Scientist: The target is a FIMAH domain-containing protein from Virgibacillus: MRRNYLLYTITTDDLTEKIAELKNQGEISGDETVRMLTMHLQAVKQFEKQQAAEKVVKHMDGFLQLLKRQYEVGDISEKGYRQMEIEAKSMQQQW

The starting nanobody, numbered sequentially like the target, is: QVQLVESGGGLVQPGRSLRLSCAASGYTISDDILAWYRQAPGKQRELVASIFWYGAATYADSVKGRFTISRDNGKNTVYLQMNSLKPEDTAVYYCNVIARDYWGQGTQVTVSS

Colleague: All structures and binding effects here are computed, not measured, and may be mistaken.

Scientist: The binder's I33, in CDR1, rests against the target's H40. Does I33F at least match the parent sequence, our best design so far?

Colleague: No, it is predicted to fall short. No reliable pose emerges, perhaps because the ring is too bulky there.

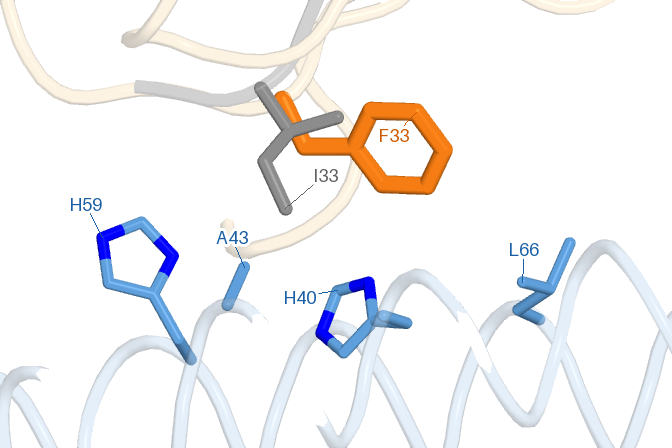
I33F near the target's H40, A43, H59 and L66, with the old side chain gray, the new one orange and target residues blue. In every panel, a dashed line is a polar contact in that particular model; the description keeps to bonds found in a majority of the models.

Scientist: In CDR3, D101 touches the target's Q65 and forms a salt bridge with R69. How does D101Y affect the favourability of binding?

Colleague: It drops sharply in the prediction, with no dependable pose. Tyrosine gives up the negative charge that probably holds R69.

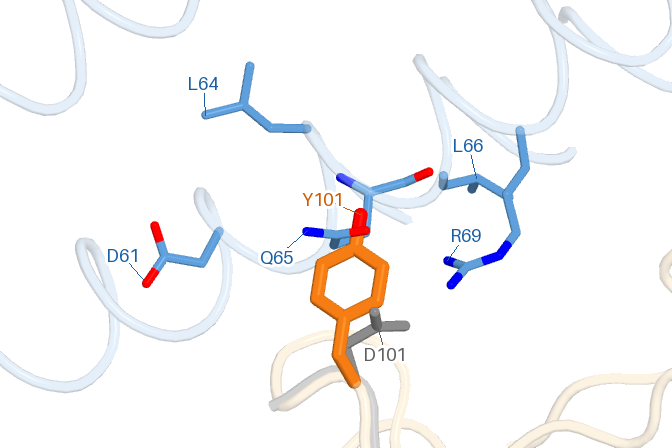
D101Y overlaid on the earlier pose, near the target's Q65 and R69.

Scientist: I98, also in CDR3, lies against the target's G62. Does I98G enhance affinity?

Colleague: No, predicted affinity is greatly diminished, and the placement is uncertain. Glycine removes the packing side chain and may loosen the loop.

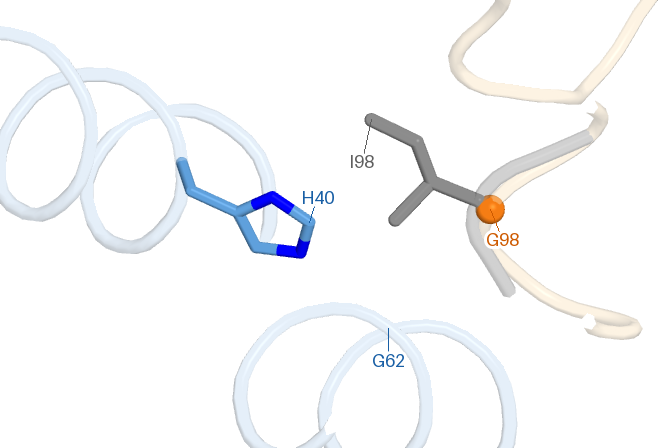
I98G overlaid on the earlier pose, near the target's H40 and G62.

Scientist: T58, in CDR2, contacts the target's M39. Is T58I together with I98G at least as good as the parent sequence?

Colleague: No, the model puts it far behind, without a convincing pose. I98G does that alone, so we learn little about T58I.

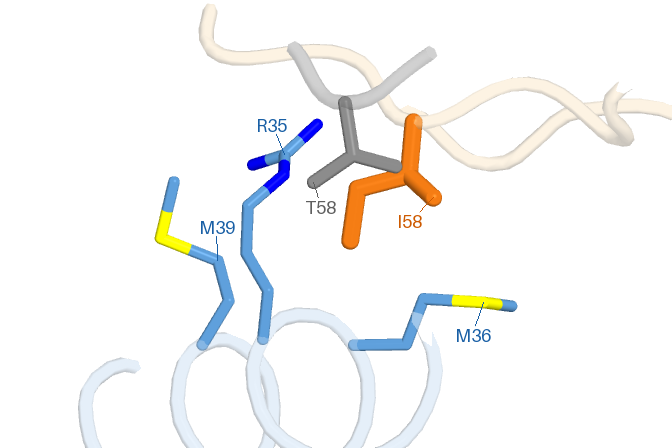
T58I near the target's R35, M36 and M39.

Scientist: The binder's D31, in CDR1, pairs with the target's K55 and makes a backbone hydrogen bond to H59, while D101 pairs with R69. What do D31E and D101E do to binding?

Colleague: It becomes far less favourable in the model, with no settled pose. Both charges survive, so side-chain length may matter, though we can't say at which position.

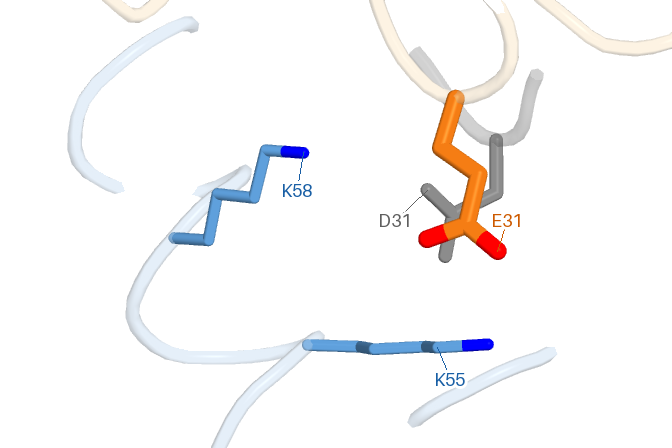
D31E near the target's K55 and K58.

Scientist: W53, in CDR2, covers the target's A43, F47 and H59. Is affinity higher with W53M plus D101L, at the R69 salt bridge?

Colleague: No, it is expected to be much lower, and the pose is unreliable. Losing the broad ring, the charge or both could be responsible.

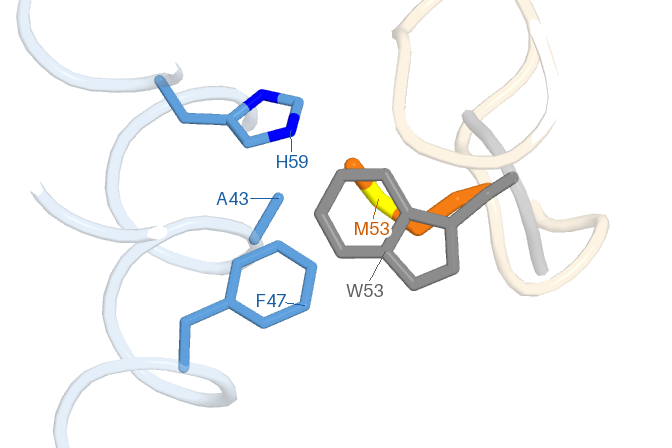
W53M near the target's A43, F47 and H59.

Scientist: CDR1's D32 forms a salt bridge with the target's K58. Does D32Q hold level with the parent sequence?

Colleague: No, it is predicted to fall well short, with no clear placement. This pose may depend on a charge pair that neutral glutamine can't supply.

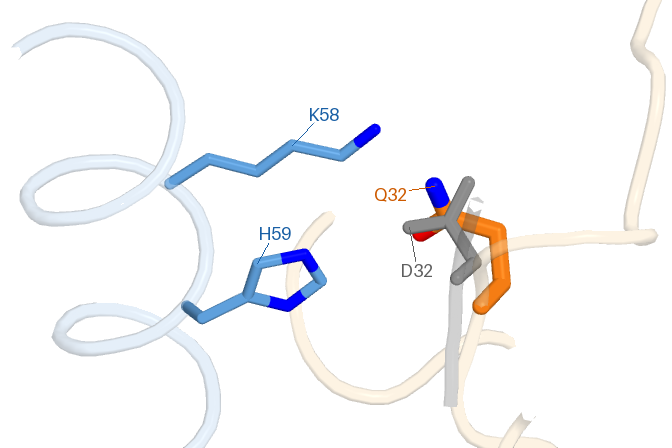
D32Q near the target's K58 and H59.

Scientist: CDR3's A99 sits against the target's K58. How does binding respond to A99Y?

Colleague: Its predicted favourability rises greatly, and this variant becomes the parent sequence. Y99 hydrogen-bonds to the target's H40 and H59 and packs against both and G62, apparently filling space alanine leaves empty. The binder's Y37 gains a hydrogen bond to Q70, while L47 reaches E32 and S50 reaches M36. That seems to outweigh losing D32's salt bridge, D31's backbone bond and F52's contact with A43.

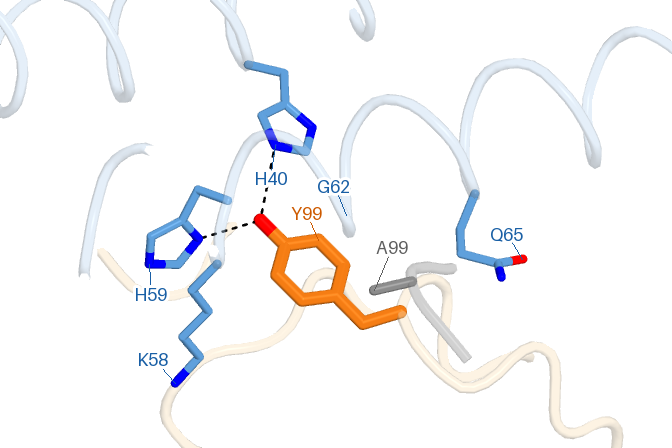
A99Y near the target's H40, H59 and G62, with the old binder overlaid on the new pose.

Scientist: With Y99 engaging those histidines, does Y99V enhance affinity?

Colleague: No, computed affinity falls steeply, and no trustworthy pose remains. Valine probably lacks the reach, and its side chain can't hydrogen-bond.

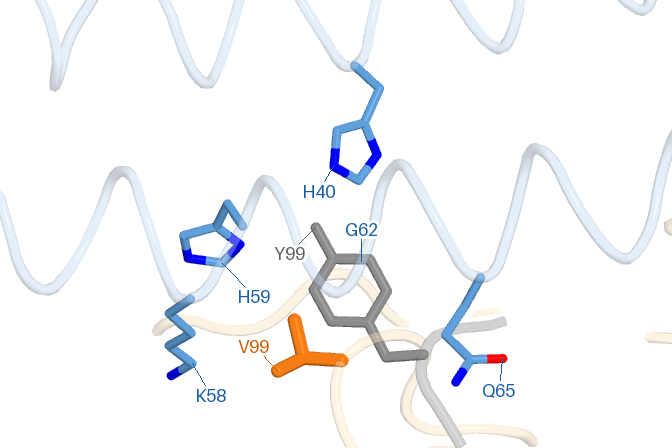
Y99V near the target's H40, H59 and G62.

Scientist: CDR3's N96 hydrogen-bonds to the target's R69. Does N96Q equal or beat the parent sequence?

Colleague: No, it falls short in the prediction. Q96 touches R69 without the hydrogen bond, suggesting that the extra carbon misplaces the amide. The binder's Y37 also stops packing against R69, and L47 and A60 leave the target's E32.

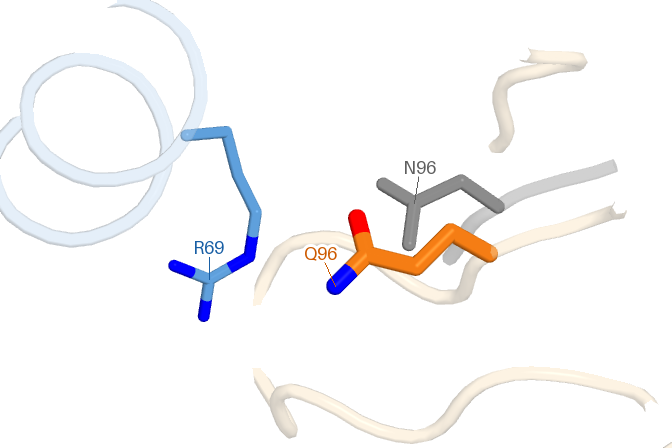
N96Q beside the target's R69.

Scientist: CDR2's F52 nestles against the target's M36, M39 and H40. Which way does F52L move binding?

Colleague: Far downward, by prediction, leaving the pose in doubt. Leucine is hydrophobic too, but methionines and histidine may be better served by a flat aromatic ring.

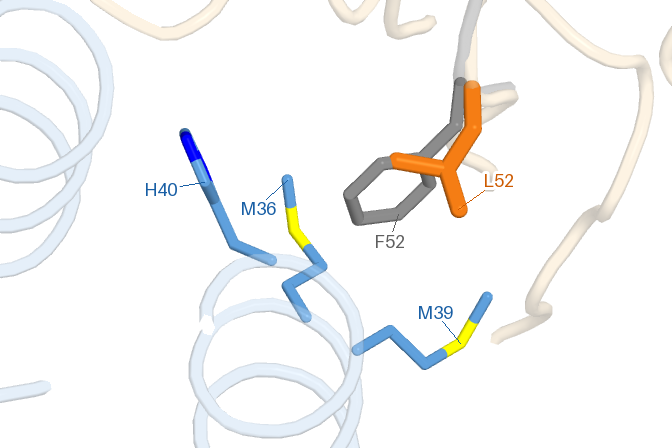
F52L overlaid on the earlier pose, near the target's M36, M39 and H40.

Scientist: The binder's I33 touches the target's H40, S50 touches M36, and D101 pairs with R69 close to the like-charged E72. Do I33V, S50E and D101E together raise affinity?

Colleague: No, modelled affinity is much reduced. The pose shifts: E50 pairs with R69, while V33 and E101 make no lasting contact. The binder's D31 and D32 regain their original bonds, but Y37 loses R69 and Q70. The new charge may pull the binder out of position, though no substitution is isolated.

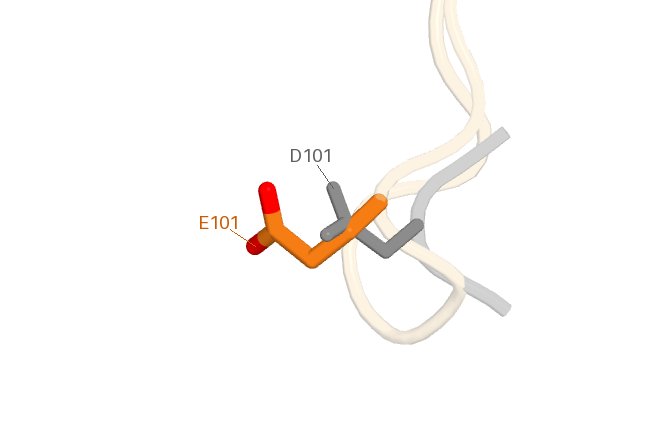
D101E with the old binder overlaid on the new pose, and no target residue near enough to draw.

Scientist: The backbone of CDR2's Y59 hydrogen-bonds to the target's R35, and Y99 holds the histidines. Does Y59V with Y99F keep up with the parent sequence?

Colleague: No, it is predicted to trail badly, with no credible pose. Phenylalanine lacks tyrosine's hydrogen-bonding hydroxyl, but Y59V could equally be the cause.

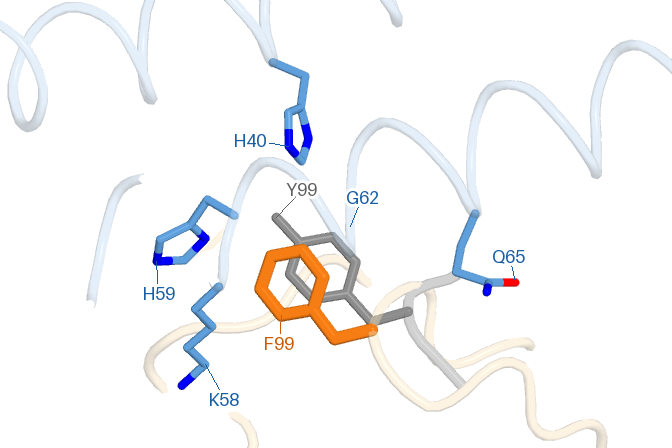
Y99F near the target's H40, H59 and G62.

Scientist: The binder's D31 now pairs with the target's K58, S50 meets M36, and Y59 bonds to R35. How do D31N, S50Y and Y59L affect binding?

Colleague: Computed favourability goes far down. The binder docks differently, with N31's backbone bonding to R69, Y50 against A43 and L59 making no consistent contact. Lost charge or added bulk might explain it, but the effects can't be separated.

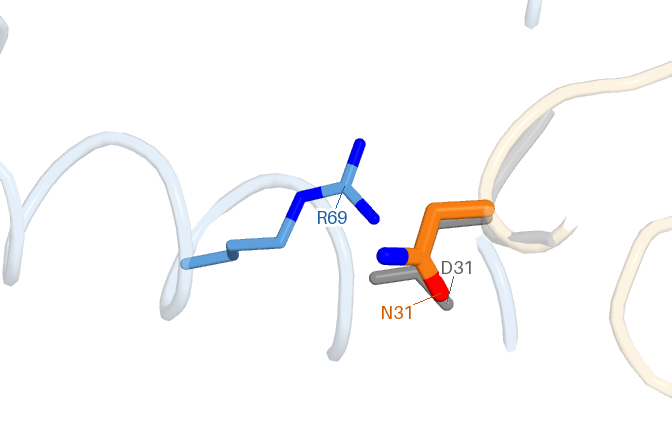
D31N near the target's R69, with the old binder overlaid on the new pose.

Scientist: In CDR2, A57 only grazes the target's M39, and T58 packs against it. Do A57T and T58V enhance affinity?

Colleague: Yes, predicted affinity is enhanced, making this the parent sequence. T57 still just brushes M39, while V58 contacts E32, R35, M36 and M39. Swapping a hydroxyl for a methyl plausibly suits the methionines, although the substitutions arrive together. The binder's W53 gains H40 and I98 gains a backbone bond to R69, while S50 and A60 lose contacts.

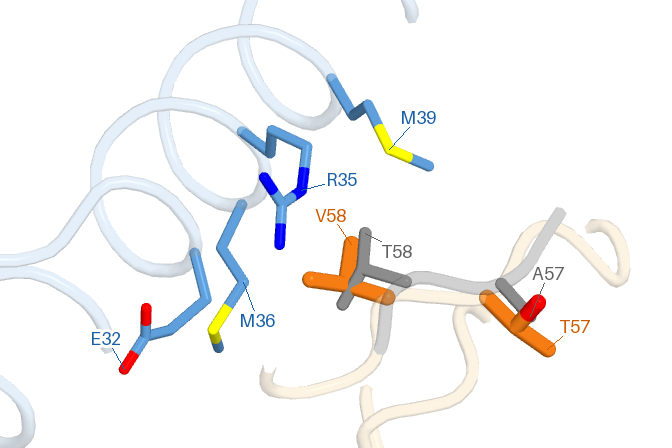
T58V and A57T near the target's E32, R35, M36 and M39.

Scientist: CDR2's Y54 touches the target's A43 and hydrogen-bonds to M39's backbone, A56 skims M39, and CDR3's R100 has no stable partner. Does the Y54F, A56G, R100G variant at least match the parent sequence?

Colleague: Yes, it is predicted to surpass it and is carried forward. F54 packs against M39 and A43, G56 hardly meets M39, and G100 stays out of contact. Y54's hydrogen bond and I98's backbone bond both disappear. Nonpolar packing, or removing a positive charge from a binder facing lysines and arginines, might help, but the contacts don't settle it.

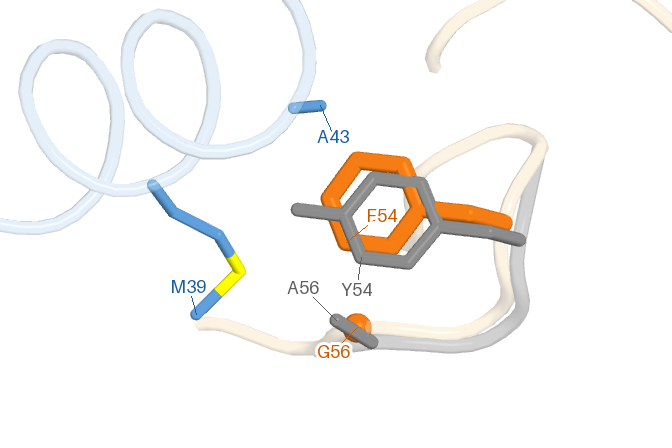
Y54F and A56G near the target's M39 and A43.

Scientist: Which design is best overall?

Colleague: That last variant, carrying Y54F, A56G, A57T, T58V, A99Y and R100G. It is predicted to bind far better than the starting nanobody, with a confidently modelled interface: QVQLVESGGGLVQPGRSLRLSCAASGYTISDDILAWYRQAPGKQRELVASIFWFGGTVYADSVKGRFTISRDNGKNTVYLQMNSLKPEDTAVYYCNVIYGDYWGQGTQVTVSS

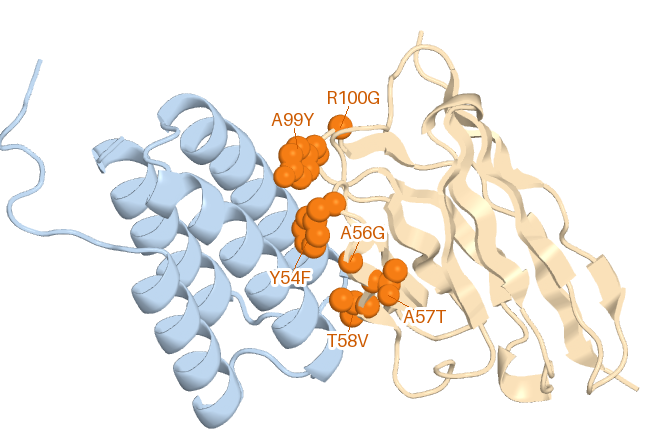
The final complex, with the target pale blue, the binder pale orange and side chains changed from the start as orange spheres.

Scientist: So what does this target want from a binder?

Colleague: The predictions favor tyrosine at binder position 99, reaching the target's H40, H59 and G62. They favor nonpolar cover for its helical M36, M39 and A43 patch, from the binder's F52, W53, F54 and V58, though the evidence for all but F52 comes from combined substitutions.

The target's R69 suits short polar partners, the binder's N96 and D101, with framework Y37 and W103 packed against it. Binder aspartates 31 and 61 pair with the target's K58 and R35, and I98 ends up against Q65 and L66.

The predictions argue against enlarging the binder's I33, lengthening N96, shrinking F52, I98 or Y99, and replacing D101's charge with a ring.